# Mutating a nanobody against ribosomal protein bS16

The target is bS16, a protein of the bacterial small ribosomal subunit. The site lies toward its C-terminal end and takes in a proline-containing loop, a short strand and parts of two helices. The binder is a nanobody of 118 residues.

Target sequence: MITLAVRIRLSRIGRKHEAVFRMIAADSRNSRDGKFIEILGHYDPRRDPPKIELKEDRVLYWHKMGAKPTASSYSLIKKAGIELP

Starting nanobody: QVQLQESGGGLVQAGGSLRLSCAASGTSSRIYNMGWYRQAPGKEREFVATINWDRNPYYADSVKGRFTISRDNAKNTVYLQMNSLKPEDTAVYYCAVKLWTEDGRKYWGQGTQVTVSS

Predicted starting complex, target first:
């Protein structure tokens, strides 16, 4: 049986001089940048306060399915008030 | 510190409408995010809708198109307009707010009962 290896990570979507990010669920074995299974939200650190918009139910779903967040994604999930069991 | 007061719950026939309100007090800080969650008997509390300080909303799929979240920043109040109610919407509805903090702590209201009869 093939084990699903899904990561929750940030993908940059801004222009070269603009740090704007998308949080995605992506298959870690397919290492192409920007390739993803589902968009989980957006992060704009240029705003004051920074704009964190996460689809709470979808983040919880993928985590329940075993997806592992990167350190940067985990930090944003925590700041968004989403508790991962 | 932060206190939340929900109102607007009640008994309504299927297909009907209710409007929930939640006023936040006890803080001078801008509330970063406001939202609604619900818990039916024997089930875990589930996400319904949230709205950020710039009024950008997000909805659970089960309520999208039927519920509308809004906020009045001058009153620190969040609203949930619930239309086309179904018996499966029956639950205690909780208001939650989040200040901009490093720990992401949510503050919760006491809950208001919504009962949808068939």
């Amino acid at each position: 049986m093939i084990t699903l290896a899904v990561r929750i990570r940030l993908s940059r979507i801004g222009r070269k001089h603009e740090a704007v990010f998308r949080m995605i669920a992506a298959d870690s074995r397919n290492s192409r940048d920007g390739k993803f299974i589902e968009i989980l939200g957006h992060y704009d650190p240029r705003r004051d306060p920074p704009k964190i918009e996460l689809k709470e139910d979808r983040v919880l779903y993928w985590h329940k399915m075993g997806a592992k967040p990167t350190a940067s994604s985990y930090s944003l999930i925590k700041k968004a008030g989403i508790e991962l069991p | 510190q932060v206190q939340l007061q929900e109102s607007g719950g009640g008994l309504v026939q299927a297909g009907g409408s209710l409007r929930l309100s939640c006023a936040a007090s006890g803080t001078s800080s801008r509330i970063y995010n406001m939202g609604w969650y619900r818990q039916a008997p024997g089930k875990e509390r589930e996400f319904v809708a949230t709205i950020n300080w710039d009024r950008n909303p997000y909805y659970a799929d089960s309520v999208k198109g039927r519920f509308t979240i809004s906020r009045d920043n001058a009153k620190n109040t969040v609203y949930l307009q619930m239309n086309s109610l179904k018996p499966e919407d029956t639950a205690v509805y909780y208001c939650a707010v989040k200040l901009w903090t490093e720990d992401g702590r949510k503050y919760w209201g006491q809950g208001t009962q919504v009962t949808v009869s068939s």

All structures and effects on binding here are computed, not measured. Numbering runs sequentially along each chain, without an antibody scheme. Every mutant is made from, and compared with, the working design, meaning the best nanobody so far.

## K98->D and K106->Y

In CDR3, K98 hydrogen-bonds to the backbone of target K79 and packs against target A80 and G81. K106 forms a salt bridge with target E56 and a hydrogen bond to the target's G81 backbone. True or false: K98->D with K106->Y is predicted to bind less tightly than the working design.

True, far less tightly. The mutant has no reliable pose to inspect. Removing the positive partner of target E56 may contribute, but the two mutations cannot be separated.

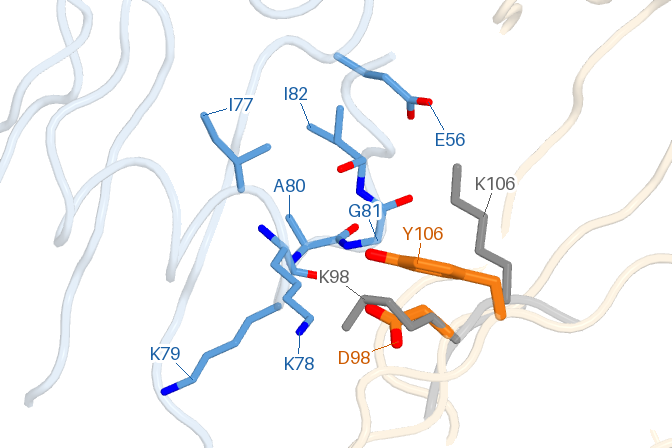
K98->D and K106->Y are overlaid on the earlier pose near target E56 and I77 to I82, with old side chains gray, new ones orange and target residues blue. In every panel, a dashed line is a polar contact in that particular model; a bond that most other predictions lack is treated as absent in the text.

## K98->V

Does K98->V alone, replacing the lysine that touches target K79, A80 and G81, leave the target bound more firmly in the model?

Yes, more firmly, and this mutant becomes the working design. V98 gives up the hydrogen bond but still packs against target A80 and G81. Elsewhere, binder Y32, N33 and W100 gain contacts with target I52, A80 and K79, respectively, while binder D54 loses its salt bridge to target K51. A compact nonpolar side chain probably lets the neighboring loops settle closer.

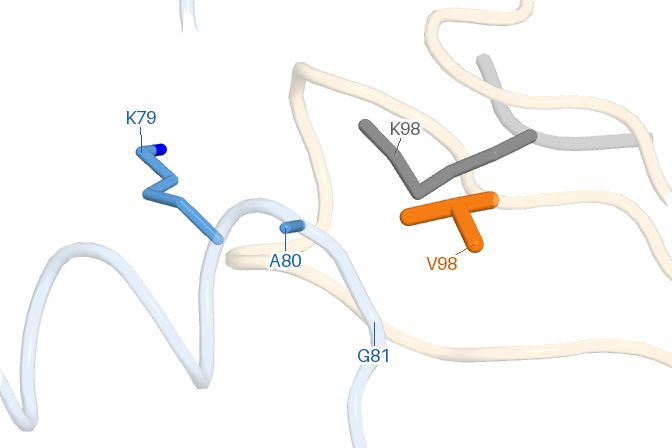
K98->V is shown beside target K79, A80 and G81.

## Y32->W and V98->T

Y32 in CDR1 packs against target P49 and I52 and hydrogen-bonds to the backbone of target P50 and I52. V98 rests on target A80 and G81. Would Y32->W with V98->T be worth keeping for binding?

No, predicted binding declines sharply. W32 still packs but makes neither hydrogen bond, and T98 only grazes the target. Binder W100 also loses target I52. Either the missing tyrosine hydroxyl or the added polarity at 98 could be responsible.

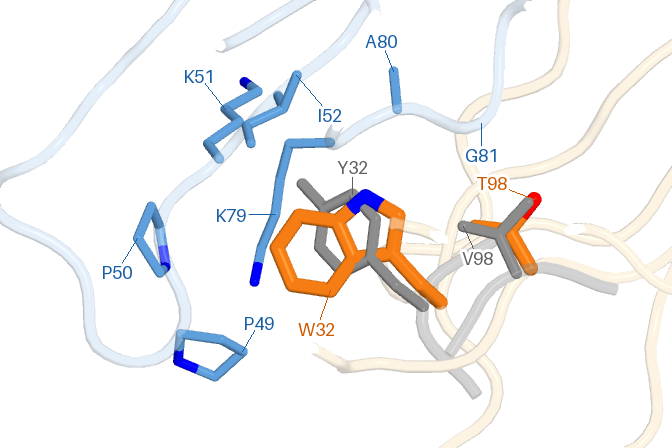
Y32->W and V98->T appear with target P49 to I52 and K79 to G81.

## V98->R and D103->N

Near V98 and its contacts with target A80 and G81, CDR3 residue D103 forms salt bridges with target K78 and K79. Is V98->R with D103->N likely to gain or lose affinity?

It is predicted to lose a great deal, and no dependable pose emerges. Both mutations make CDR3 more positive beside two target lysines, so repulsion is plausible.

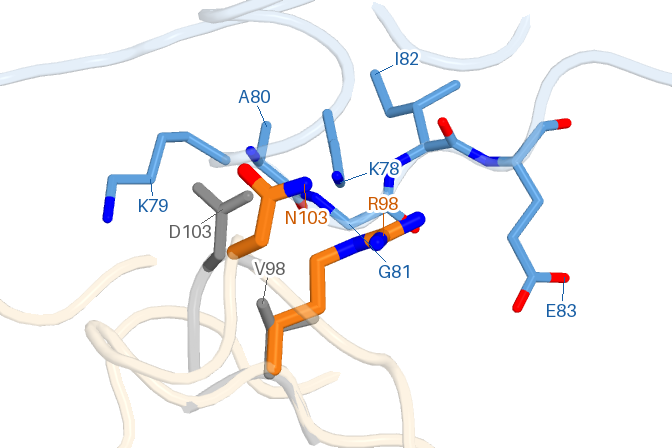
V98->R and D103->N are overlaid on the earlier pose beside target K78 to E83.

## D54->E and Y58->L

In CDR2, D54 forms a salt bridge with target R47, while Y58 packs against target K55 and D57 and hydrogen-bonds to the latter. True or false: D54->E with Y58->L weakens predicted binding.

True, and greatly. The model cannot place this mutant with confidence. Glutamate keeps the charge but lengthens its reach, and leucine lacks tyrosine's ring and hydroxyl. Either could matter.

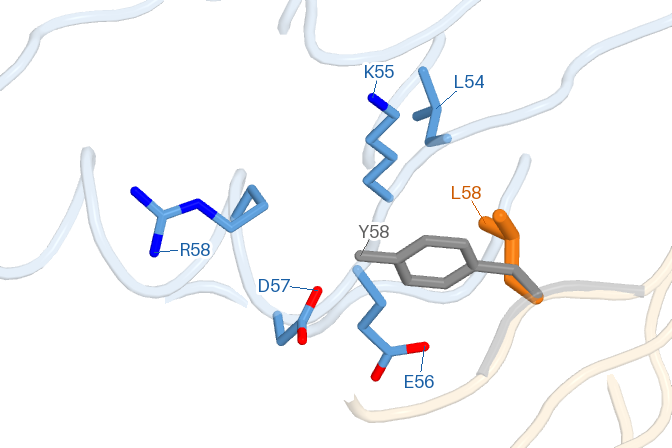
Y58->L is shown against target L54 to R58.

## Y58->M and G104->M

Y58 contacts target K55 and D57, whereas G104 in CDR3 only brushes target K78, K79 and G81. Do Y58->M and G104->M give a firmer modelled hold?

No, it is less firm. M58 keeps target K55 but loses D57, and M104 packs against target K79. Binder W53 and D54 gain packing, but V98 leaves target A80 and G81, and W100 leaves target I52. The new contacts apparently fail to offset the losses.

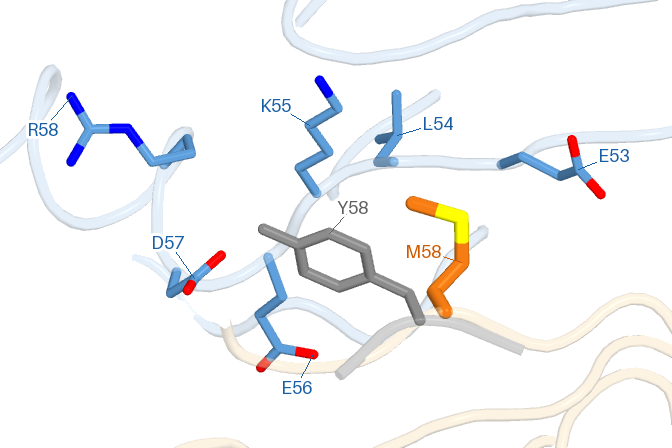
Y58->M is drawn with target E53 to R58.

## N33->F and W53->L

N33 in CDR1 hydrogen-bonds to the backbone of target A80, and W53 in CDR2 lies against target P49. If N33->F and W53->L were adopted, would they be worth keeping?

Yes, predicted binding improves, and both enter the working design. F33 packs against target I52 and A80, while L53 maintains the contact with target P49. Binder N52 gains a hydrogen bond to the target's I52 backbone, though D103 loses its bridge to target K79. A ring spanning two nonpolar residues plausibly helps, but the credit belongs to the pair.

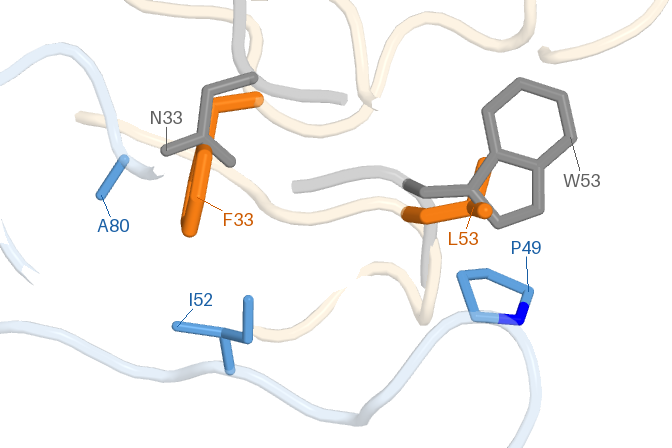
N33->F and W53->L are shown with target P49, I52 and A80.

## D54->S and W100->F

D54 pairs with target R47, and W100 in CDR3 spreads across target P49, P50, I52 and K79. Should D54->S with W100->F gain or lose affinity?

A large loss is predicted. S54 makes no stable contact, F100 reaches only the two target prolines, and binder R30 loses target P49. Both replacements are smaller and probably leave too much surface uncovered.

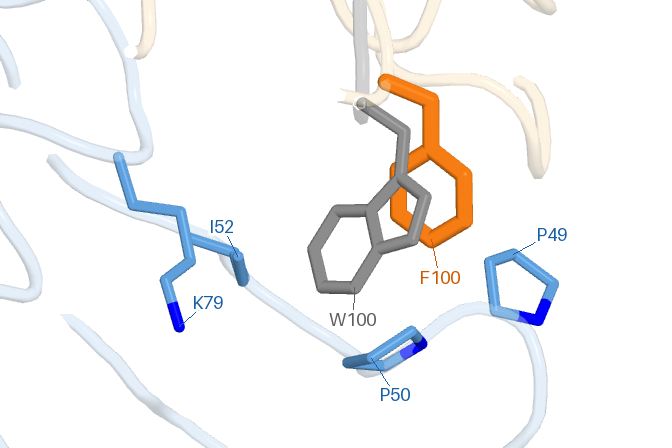
W100->F appears beside target P49, P50, I52 and K79.

## D54->Y and G104->H

D54 has its salt bridge to target R47, and G104 hardly meets the target. True or false: D54->Y with G104->H is predicted to bind less tightly than the working design.

False; it is predicted to bind more tightly, and both mutations are carried forward. Y54 packs against target R47 and K51 and hydrogen-bonds to the target's P49 backbone. H104 packs against target K79, while binder N56 loses a hydrogen bond to target E53. Rings can lie along the long arms of arginine and lysine, which may repay the lost salt bridge, though neither mutation is tested alone.

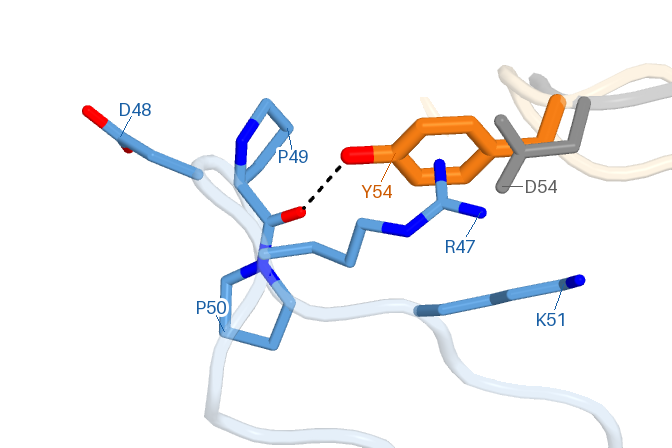
D54->Y is shown with target R47 to K51.

## Y54->Q and W100->L

Y54 contacts target R47, P49 and K51, and W100 covers target P49, P50, I52 and K79. Is the target held more firmly after Y54->Q and W100->L?

No, far less firmly in the prediction. Q54 hydrogen-bonds to the backbone of target P49 and P50 and keeps target K51, but loses R47. L100 touches only target P49, and binder R30 and V98 each lose a contact. The extra hydrogen bond seems a poor return for two aromatic surfaces.

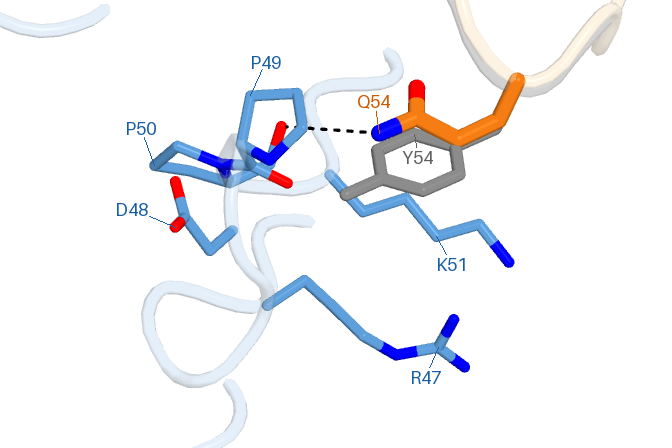
Y54->Q is drawn against target R47 to K51.

## Y54->G and V98->L

Y54 lies along target R47 and K51, and V98 sits on target A80 and G81. Would Y54->G with V98->L be worth adopting?

No, predicted binding falls steeply, with no trustworthy pose. Glycine removes all side-chain packing at 54, and leucine may be too long for 98. Their shares are unknown.

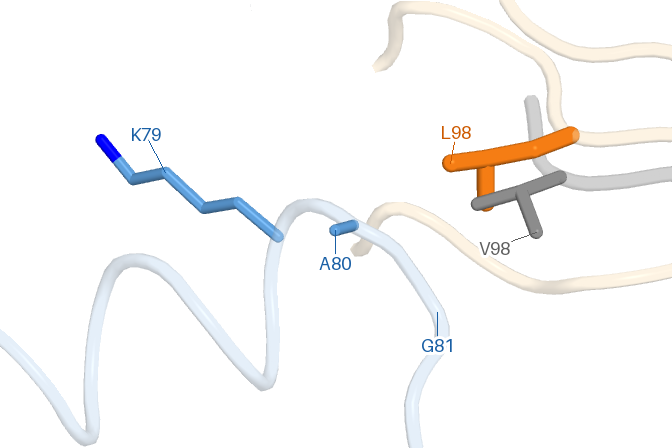
V98->L is shown beside target K79, A80 and G81.

## T50->Y

T50 in CDR2 makes only glancing contact with target E56. Is T50->Y likely to gain or lose affinity?

It is predicted to lose substantially. Y50 packs against target L54 and hydrogen-bonds to its backbone, while binder W100 loses target K79. These contacts do not explain so large a drop, though the bulky ring might disturb the overall fit.

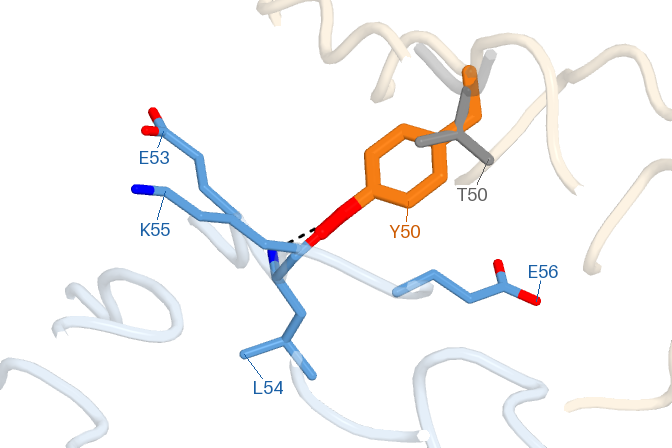
T50->Y appears with target E53 to E56.

## F33->N and K106->L

F33 packs against target I52 and A80, and K106 links target E56 and G81. True or false: F33->N with K106->L loosens modelled binding.

True, by a wide margin. N33 recovers its hydrogen bond to the target's A80 backbone but lacks the ring's packing. L106 trades both lysine partners for target E83, and binder V98 loses target A80. Earlier working designs tolerate N33, which casts suspicion on the lost salt bridge without proving it responsible.

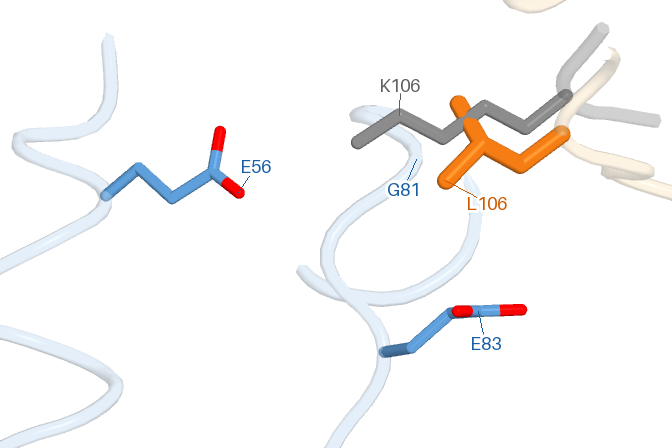
K106->L is shown with target E56, G81 and E83.

## V98->R

V98 packs against target A80 and G81. Does V98->R, this time alone, make the computed grip firmer?

No, it is much weaker. R98 hydrogen-bonds to the backbone of target K79 and packs against target K79 and G81, but loses A80. Like the original lysine, it does worse than valine, suggesting that a long, positive side chain fits poorly here.

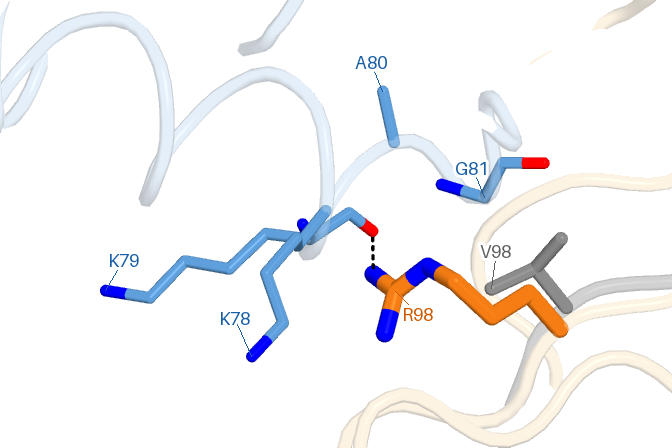
V98->R is drawn beside target K78 to G81.

## Y32->R

Y32 packs against target P49 and I52 and hydrogen-bonds to the backbone at target P50 and I52. Would Y32->R be worth keeping?

No, predicted binding declines. R32 turns to target K79, packing against it and bonding to its backbone, while binder W100 loses target I52 and K79. Tyrosine probably suits this spot because it combines a ring with a well-placed hydroxyl, which neither arginine nor tryptophan offers.

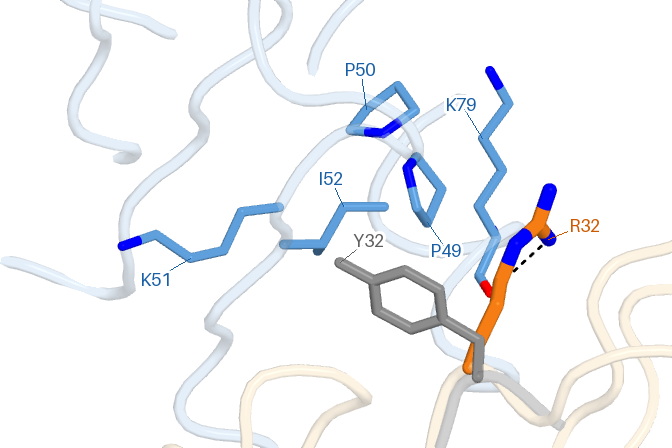
Y32->R is shown with target P49 to I52 and K79.

## N56->Q

N56 in CDR2 packs against target E53. Should N56->Q gain or lose affinity?

Likely neither; predicted affinity holds, and the working design keeps N56. The longer Q56 adds a hydrogen bond to target E53 and packing against target K51, while binder W100 loses target K79. The gains may be small or offset by that loss.

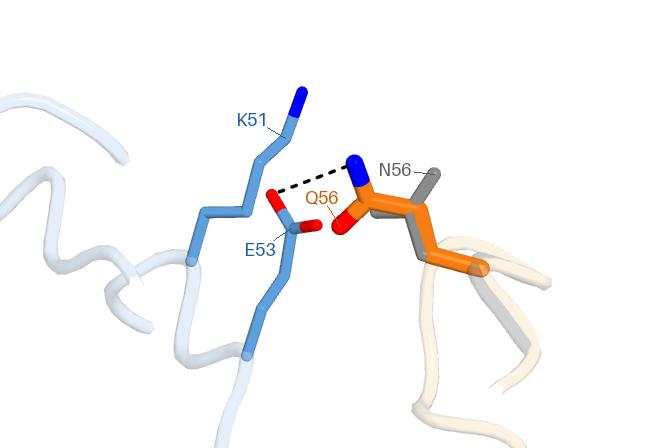
N56->Q appears beside target K51 and E53.

## L53->F and N56->H

L53 touches target P49, and N56 touches target E53. True or false: L53->F with N56->H is predicted to bind less tightly.

False; predicted binding is roughly equal, and the working design stands. F53 and H56 keep the same partners, and binder Y32 adds packing against target P50. Both positions appear tolerant of different shapes.

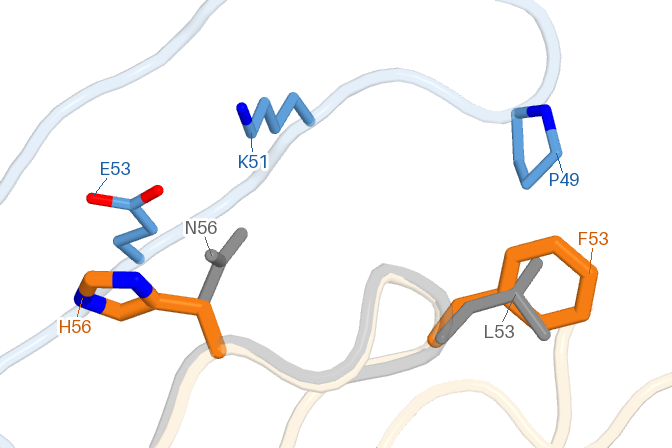
L53->F and N56->H are shown with target P49, K51 and E53.

## What bS16 asks of a binder

The best design carries N33->F, W53->L, D54->Y, K98->V and G104->H. It is predicted to bind far better than the starting nanobody, with a confidently modelled interface.

Final nanobody: QVQLQESGGGLVQAGGSLRLSCAASGTSSRIYFMGWYRQAPGKEREFVATINLYRNPYYADSVKGRFTISRDNAKNTVYLQMNSLKPEDTAVYYCAVVLWTEDHRKYWGQGTQVTVSS

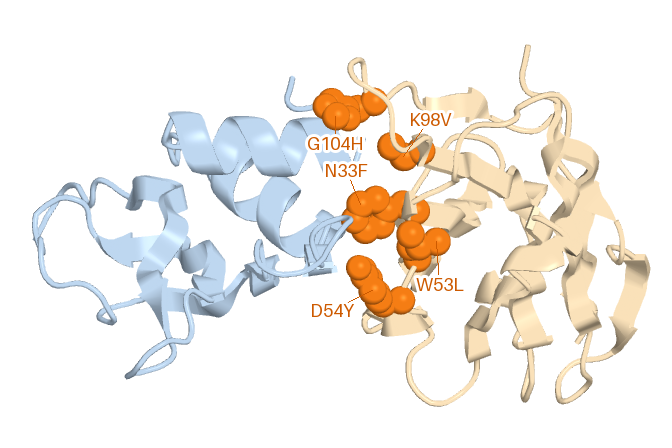
The whole final complex shows the target in pale blue, the binder in pale orange and the side chains that differ from the start as orange spheres.

The predictions favor aromatic cover over target P49, P50, I52 and A80, supplied by binder Y32, F33 and W100, with Y32 also bonding to the target backbone. At binder position 98, they favor compact, nonpolar valine against target A80 and G81. Binder Y54 and H104, favored as a pair, lay rings along target R47, K51 and K79.

Around the target's acidic residues, the favored design keeps K106 paired with target E56, framework Y37 hydrogen-bonded to it, and Y58 bonded to target D57. Framework F47 packs against both. The evidence for Y58, W100 and K106 comes only from double mutants, and Y37 and F47 are untested.

Binder positions 53 and 56 appear to allow some variety. The predictions disfavor long positive side chains at 98, arginine at 32 and tyrosine at 50, as well as combinations that shrink W100 or remove the charge of K106. An added hydrogen bond alone is no assurance of better predicted binding, especially when established packing is lost.